The target is a 2Fe-2S iron-sulfur cluster binding domain-containing protein from Vibrio.

Target sequence: MTYKIIIKPSNVEFTCDSGQTILSAAIEQGIMLPFRCKVGACMTCICKMIEGDVEYQLEPMLTNKERQQGWIFPCQAYAKSHLILTFEE

Starting binder sequence: GPNSGAYAAIEAKNGEKEFKEIRRAYMQMVAEDPDLLEKWAELVEEDPDAADDIIDEMYEKVKDYVDPNLKELAKEMARRIIELAVAVLKKQR

Co-folded model of the target and the binder:
């Protein structure tokens, strides 16, 4: 499955295959997203998912409240739907 | 996966404040020297029996910033961090 990812408010768009992380897809397509550790241990890649659904192979270091509020780690997250993301919250 | 529910269990057992306190301490440690985490992950990948010693070392680096009553939970979080780092290292091979 291939999903569309839209970054708000810039409206930058790219595509993400279900077999790759959001960060990996962005790098392949020349889209600059923040990262440092790539394992979710430093929270540099954190962003808010406004719409959509993601999954992880290994549990992210997020509280239940943070997960419910839509916080995700693009360096670990796999898209399960088309996504709308923002780094400005 | 083997880490499914681990952080949720830490939070449920001790509360959100305690989880965030321990997370902040490790996040700062990793941010100050990300190469150290990668080095630890390489050691544990090569010798899984080294994991307990590495976890103790990770805890020692943060213990002054974590409530001593949370020591075992801090070690549990360290274990999950090293497991994540090893899993990422393996995917790069």
């Amino acid at each position: 499955m291939t999903y569309k990812i839209i970054i708000k408010p810039s409206n930058v768009e790219f595509t993400c295959d279900s077999g790759q992380t959001i960060l990996s897809a962005a790098i392949e397509q020349g889209i600059m997203l923040p990262f440092r550790c790539k394992v979710g241990a430093c929270m540099t890649c954190i962003c808010k998912m406004i719409e959509g659904d993601v999954e992880y192979q290994l549990e992210p270091m997020l509280t239940n409240k943070e997960r419910q509020q839509g916080w995700i780690f693009p360096c670990q997250a796999y898209a399960k739907s088309h996504l709308i993301l923002t780094f400005e919250e | 996966g083997p880490n499914s529910g681990a952080y949720a269990a830490i939070e449920a057992k001790n509360g959100e404040k305690e989880f965030k306190e321990i997370r902040r301490a490790y996040m700062q440690m990793v941010a100050e020297d990300p190469d150290l985490l990668e080095k630890w992950a390489e050691l544990v990948e090569e010798d899984p029996d080294a994991a307990d010693d590495i976890i103790d070392e990770m805890y020692e680096k943060v213990k002054d910033y974590v409530d001593p009553n949370l020591k075992e939970l801090a070690k549990e979080m360290a274990r999950r961090i090293i497991e994540l780092a090893v899993a990422v290292l393996k995917k790069q091979r």

All structures and effects on binding described here are computed estimates that have not been tested by experiment.

The first candidate changes Y to V at position 7, in the binder's first helix, and M to L at position 27, in its second. The predicted effect on binding is positive. V7 keeps the tyrosine's backbone hydrogen bond to target E59 and still rests against E59, P60 and M61, so an aromatic ring seems unnecessary here. L27 reaches only target M43, whereas the methionine also met A41, C42 and M61, and binder A31 loses its backbone hydrogen bond to target R36. These contacts do not explain the gain. Both edits are carried forward as the running best.

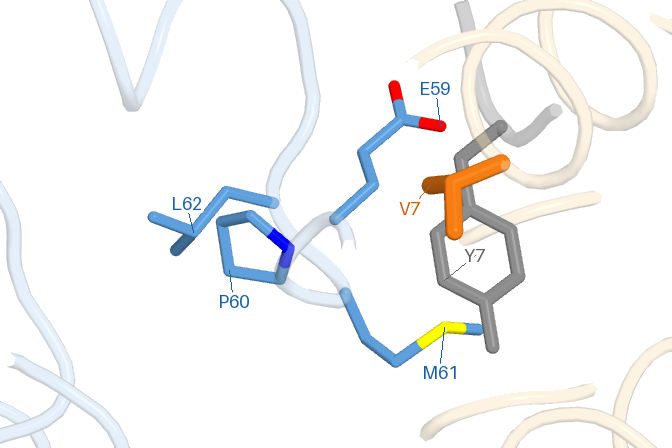
Y to V at position 7 beside target E59, P60, M61 and L62, with the old side chain in gray, the new one in orange and target residues in blue. Here and below, any dashes link polar atoms that lie close in one sampled model; the text goes by what most predictions agree on, which may be fewer bonds.

Now, when it comes to E to D at position 38, in the third helix, with A to V at position 85, in the fifth, predicted binding gets worse. E38 lies against target K38 and V39, but the shorter aspartate makes no lasting contact. V85 turns the alanine's faint brush with target V39 and A41 into firmer contact with V39. Either the lost reach or the added bulk could be responsible, and neither edit is kept.

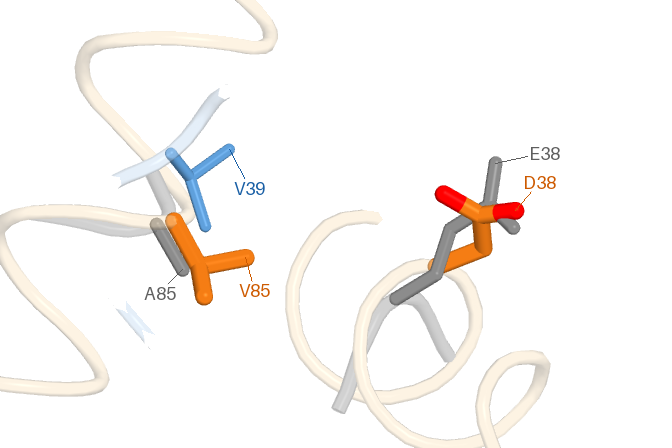
E to D at position 38 and A to V at position 85 near target V39, with the old binder laid onto the new pose.

In terms of binding the target, G to K at position 5, in the loop before the first helix, presumably makes the binder inferior to the running best. The glycine's backbone hydrogen bond to target E59 disappears, as do those from binder A6 and V7, and V7 leaves target M61. Although lysine might seem a natural partner for glutamate, it finds no stable contact. E59 is held here by the backbone, probably in a geometry that glycine adopts more easily. G5 stays.

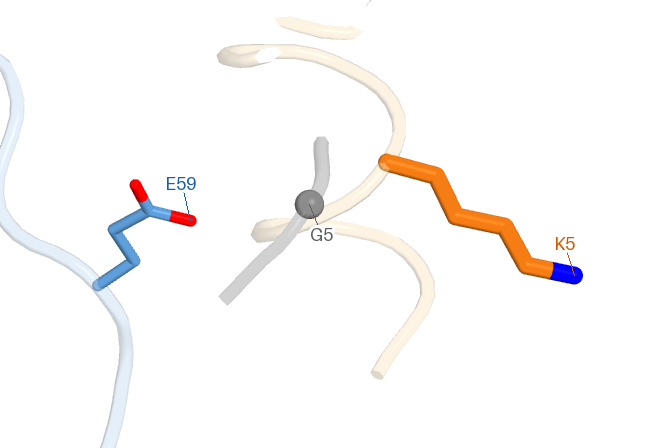
G to K at position 5 near target E59.

The effect of L to K at position 84, in the fifth helix, is predicted to be negative. The leucine rests against target L58, while the lysine variant cannot be placed on the target reliably. A charge is plausibly unwelcome against this nonpolar patch, and the edit is dropped.

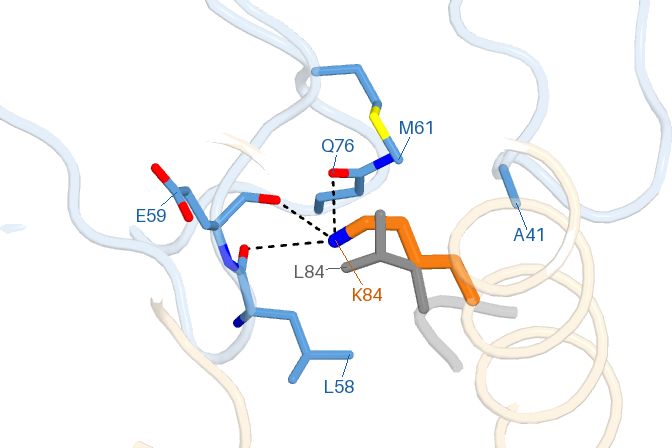
L to K at position 84 with target A41, L58, E59, M61 and Q76.

The next candidate combines E to L at position 11, in the first helix, L to F at position 27 and L to M at position 84. Predicted binding gets much better. L11 gives up the glutamate's contact with target T63 and its hydrogen bond to the N64 backbone. F27, however, extends from target M43 across A41, C42 and M61, and M84 keeps target L58 while adding V39, G40 and M61. Binder V30 and P34 gain contact with target A41 and C37 respectively, and A31 recovers its bond to target R36. Binder V7 and A8 lose their backbone bonds to target E59, and F19 leaves target L62.

A broad ring and a long, flexible side chain appear to fill the nonpolar surface between the target's loops more completely, though this candidate cannot divide the credit. All three edits enter the running best.

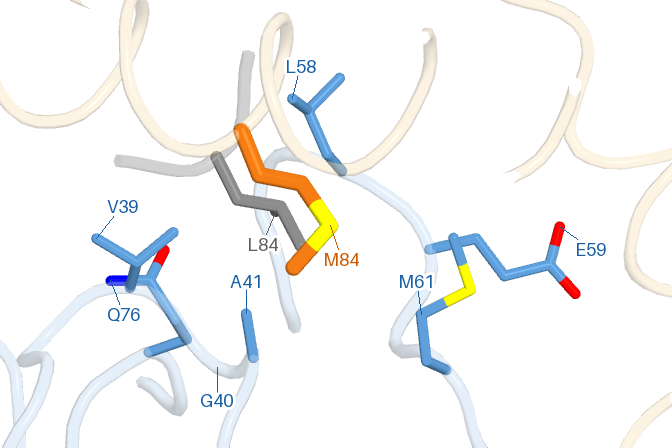
L to M at position 84 with target V39, G40, A41, L58, E59, M61 and Q76.

For binding the target, F to R at position 19, in the second helix, with R to M at position 80, in the fifth, presumably makes the binder far inferior to the running best. Both original residues lie against target M61, and F19 also meets target T63. The variant yields no trustworthy model of the complex. Replacing a ring with a charge beside M61 is a plausible cause, but the loss of R80 may also matter. Both edits are discarded.

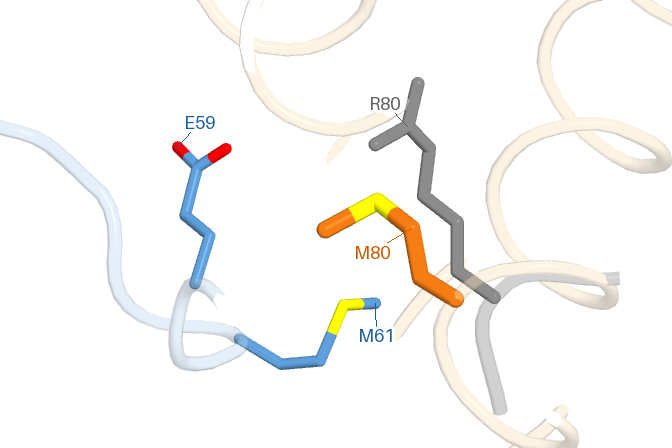
R to M at position 80 beside target E59 and M61.

The predicted effect of K to E at position 39, in the third helix, is neutral. Neither side chain makes sustained contact with the target, which probably explains why the charge can be reversed. A salt bridge appears elsewhere, between binder E16 and target K65, without evident benefit. The running best keeps K39.

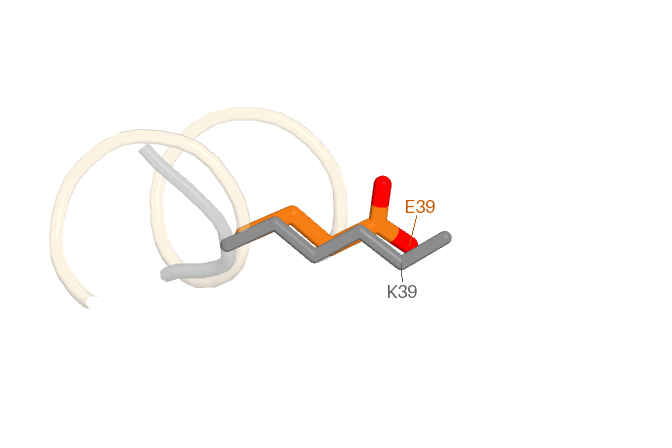
K to E at position 39, with no target residue close enough to be drawn.

With F to Y at position 27 and E to P at position 83, in the fifth helix, predicted binding gets much worse. Y27 still covers target A41, C42 and M43 but loses M61. P83, like the glutamate, only grazes target L58, while its neighbor, binder M84, pulls away from target V39 and G40. Proline cannot donate a helical backbone hydrogen bond and may distort the helix that presents M84, though the tyrosine could share the blame. Neither edit is retained.

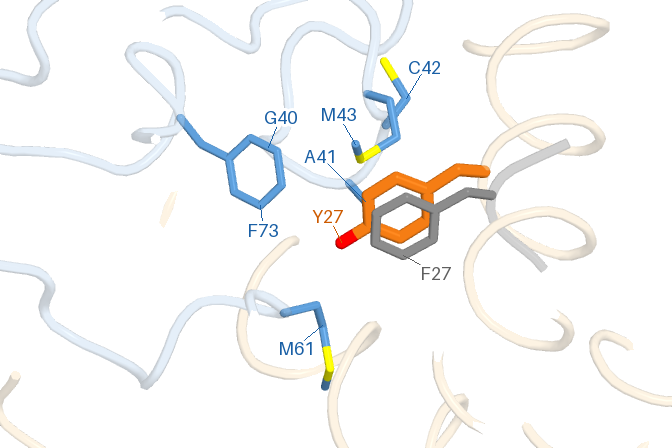
F to Y at position 27 with target G40, A41, C42, M43, M61 and F73.

As a partner for the target, a binder with R to K at position 23 and V to Y at position 30, both in the second helix, is presumably far inferior to the running best. R23 lies along target M43 and M61, hydrogen bonds to the M61 backbone and forms a salt bridge with target E66. V30 fits against target C37, A41 and C42. After the edits, no dependable binding arrangement emerges. Lysine keeps the charge but lacks arginine's broad hydrogen-bonding group, and tyrosine may be too large for the valine's space. The pair is rejected.

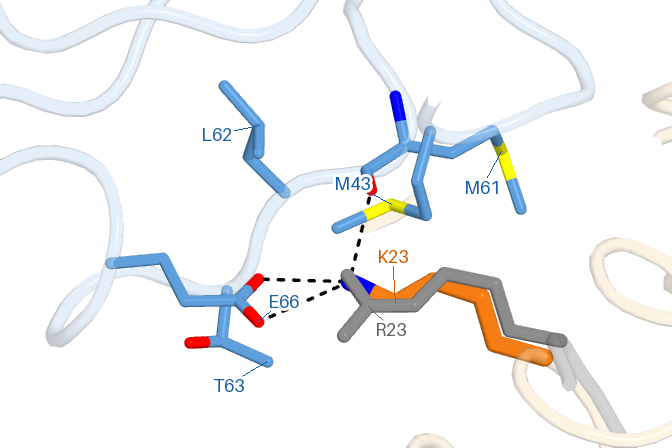
R to K at position 23 with target M43, M61, L62, T63 and E66.

The combined effect of F to E at position 27, V to K at position 30 and K to L at position 91, in the fifth helix, is predicted to be strongly negative. The variant's position on the target is too uncertain to read new contacts from. Charges replace the nonpolar side chains that cover the target's loop around A41 and C42, and leucine cannot make the hydrogen bonds of K91 to target Q57 and Y78. Any of these mismatches could be costly, and none is carried forward.

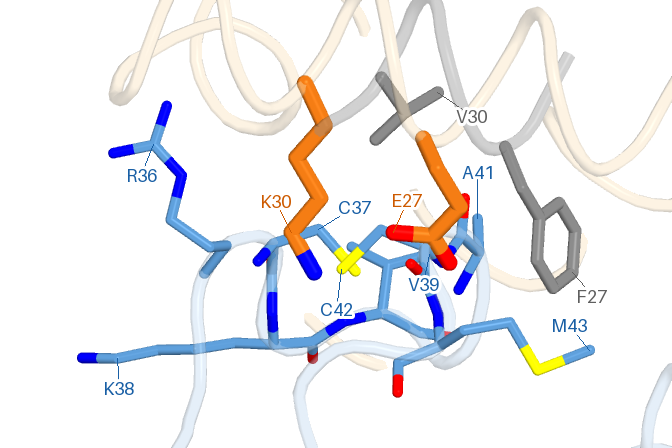
F to E at position 27 and V to K at position 30 near target R36, C37, K38, V39, A41, C42 and M43, with the variant laid onto the earlier design's pose.

When it comes to A to S at position 6, in the first helix, together with R to K at position 23 and M to G at position 84, predicted binding gets much worse. Again the complex cannot be modeled with confidence. A6 only skims target E59, so the other edits are likelier causes. Lysine may fail to reproduce the arginine's hold on target M61 and E66, and glycine removes the side chain spanning target V39, G40, L58 and M61 while also tending to weaken a helix. The running best is unchanged.

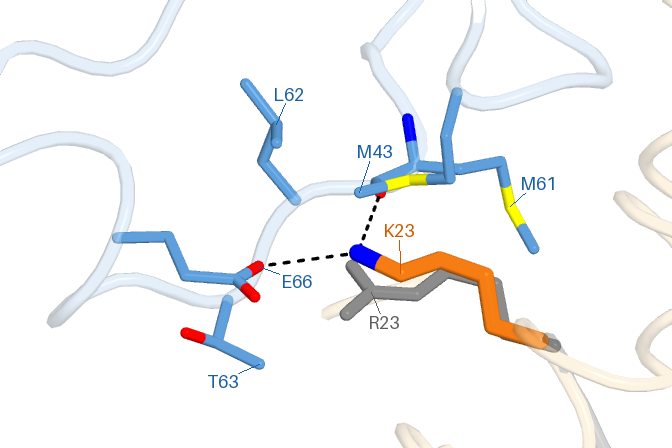
R to K at position 23 beside target M43, M61, L62, T63 and E66.

In terms of binding, F to Y at position 27 on its own presumably makes the binder inferior to the running best. The tyrosine keeps the phenylalanine's contacts, adds target G40 and F73, and hydrogen bonds to the G40 backbone. Binder V7 and A8 regain their bonds to target E59, and L11 meets target T63. However, binder L37 and M84 both lose target V39. Accommodating the hydroxyl may shift the binder off that residue at a cost the new contacts do not repay. F27 stays.

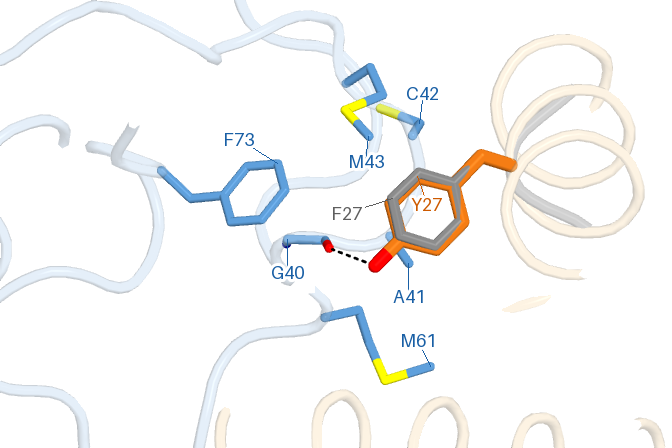
F to Y at position 27 among target G40, A41, C42, M43, M61 and F73.

The predicted effect of K to M at position 20, in the second helix, with R to H at position 23 is strongly negative. K20 only brushes target T63 and E66, whereas R23 ties target M43, M61 and E66 together. The variant has no credible modeled placement. Histidine is shorter than arginine and mostly uncharged, so it probably cannot preserve that network. Every candidate replacing R23 so far fares badly, though each carries other edits too. Both edits are set aside.

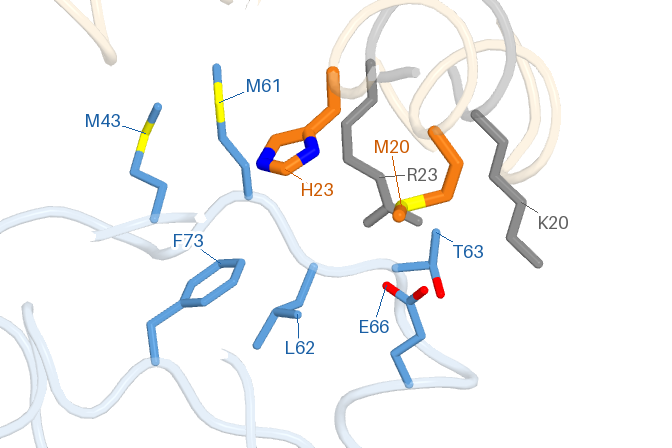
R to H at position 23 and K to M at position 20 with target M43, M61, L62, T63, E66 and F73.

Now, with F to M at position 27, V to I at position 66, in a binder loop, and M to I at position 84, predicted binding gets worse. Position 66 stays clear of the target with either residue. M27 retains target A41, C42 and M43 but misses M61. I84 meets target L58 and Q76, giving up V39, G40 and M61. Binder K91 gains contact with target Y78, but V30, A31 and P34 lose target A41, R36 and C37 respectively. The binder seems to loosen along that target loop, and the edits are dropped.

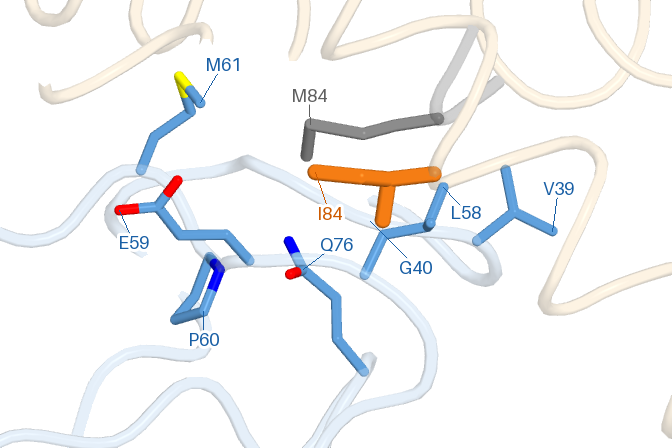
M to I at position 84 with target V39, G40, L58, E59, P60, M61 and Q76.

Combining G to Y at position 5, F to M at position 27 and M to Y at position 84 presumably leaves the binder far inferior to the running best at binding the target. Y5 loses even the glycine's light touch on target E59, and M27 meets only target M43 and T44. Y84 lies against target L58 and Q76 and hydrogen bonds to the L58 backbone, but abandons V39, G40 and M61. Binder E38 and L89 pick up target K38 and V39, while V30 loses target C37 and A41, and A31 loses target R36. The pattern suggests a shifted binder with a poorer central fit. None of these edits is kept.

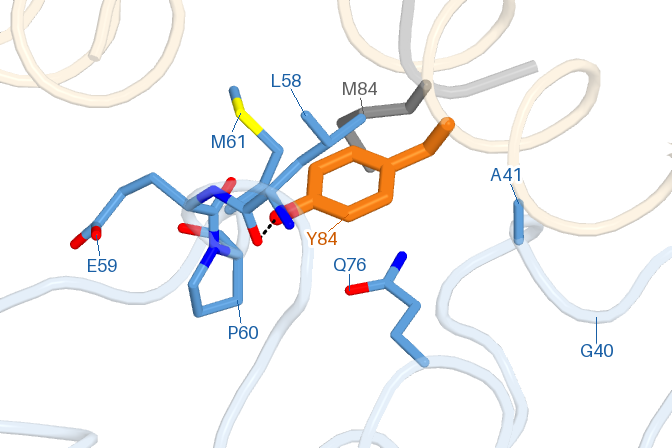
M to Y at position 84 with target G40, A41, L58, E59, P60, M61 and Q76.

The effect of F to L at position 27 alone is predicted to be strongly negative. Leucine touches target M43 and T44 but leaves A41, C42 and M61. Binder V30, P34 and M84 also lose target A41, C37 and G40 respectively, and the only gain elsewhere is a hydrogen bond from binder E16 to target T63. Being nonpolar is apparently not enough, as the flat ring seems to help seat its neighbors too. This also suggests that F27 contributes to the earlier large gain, and that L27 may have been merely tolerated in the first candidate. The phenylalanine remains.

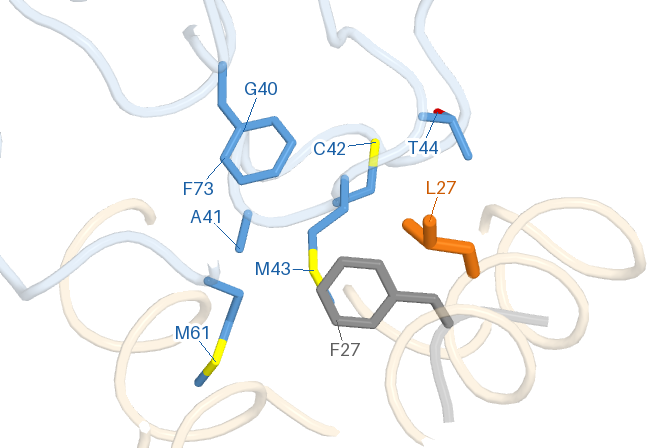
F to L at position 27 with target G40, A41, C42, M43, T44, M61 and F73.

When it comes to I to V at position 22, in the second helix, predicted binding gets better. Neither residue maintains contact with the target, yet binder V7 and A8 regain their backbone hydrogen bonds to target E59, and L11 settles against target T63. The smaller side chain may let the first helix sit more favorably, though the contacts do not establish how. V22 joins the running best.

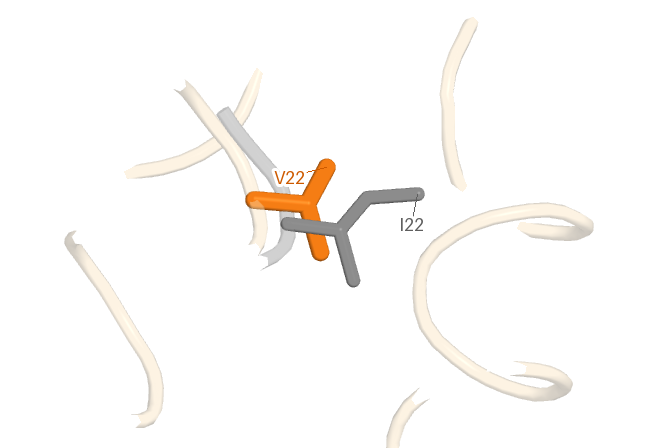
I to V at position 22, with no target residue near enough to be drawn.

In terms of binding the target, K to G at position 20 presumably makes the binder inferior to the running best. The lysine now rests against target T63, and glycine loses that contact. Its flexibility may also destabilize the helix carrying binder R23 and F27. K20 is retained.

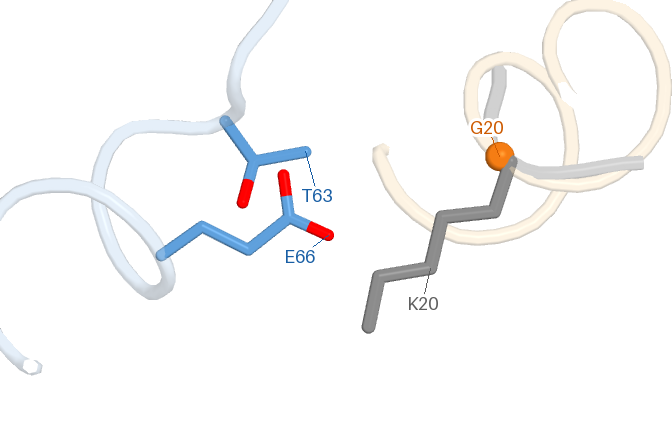
K to G at position 20 near target T63 and E66.

The best design overall carries Y to V at position 7, E to L at position 11, I to V at position 22, M to F at position 27 and L to M at position 84. It is predicted to bind far better than the starting design, and its interface is modeled with confidence.

Best binder sequence: GPNSGAVAAILAKNGEKEFKEVRRAYFQMVAEDPDLLEKWAELVEEDPDAADDIIDEMYEKVKDYVDPNLKELAKEMARRIIEMAVAVLKKQR

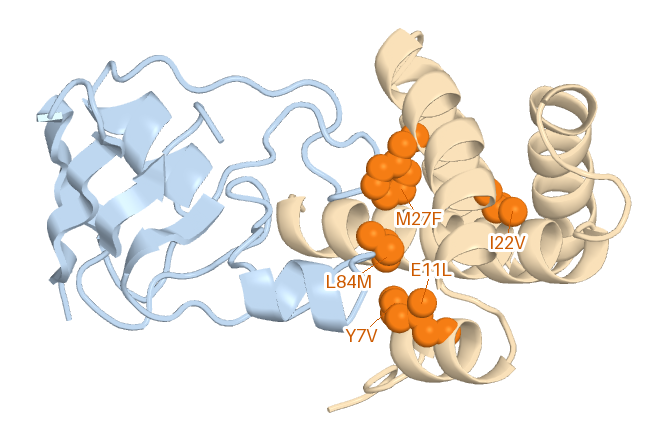
The whole final complex, with the target in pale blue, the binder in pale orange and the side chains that differ from the start as orange spheres.

The predictions favor a binder that closely covers the nonpolar surface formed by the target's C37 to M43 loop and M61. Phenylalanine at binder position 27 has the clearest support, since both leucine and tyrosine do worse as single edits. Around it, the favored design has a flexible methionine at 84 reaching target V39, G40 and M61, a compact valine at 30 against target C37, A41 and C42, and F19 against target M61 and T63. Evidence for these three comes mostly from combined edits.

At the edges, the models favor arginine at binder position 23 for the target's M61 backbone and E66, and glycine at 5 leading into a first helix whose backbone bonds to target E59. The best design also keeps K20 against target T63, K91 hydrogen bonded to target Q57, and the smaller valine at 22, away from the contact surface. The predictions argue against charges on the nonpolar center, against glycine or proline within the contacting helices, and against accepting a new hydrogen bond at the expense of close packing on the target's loop around V39.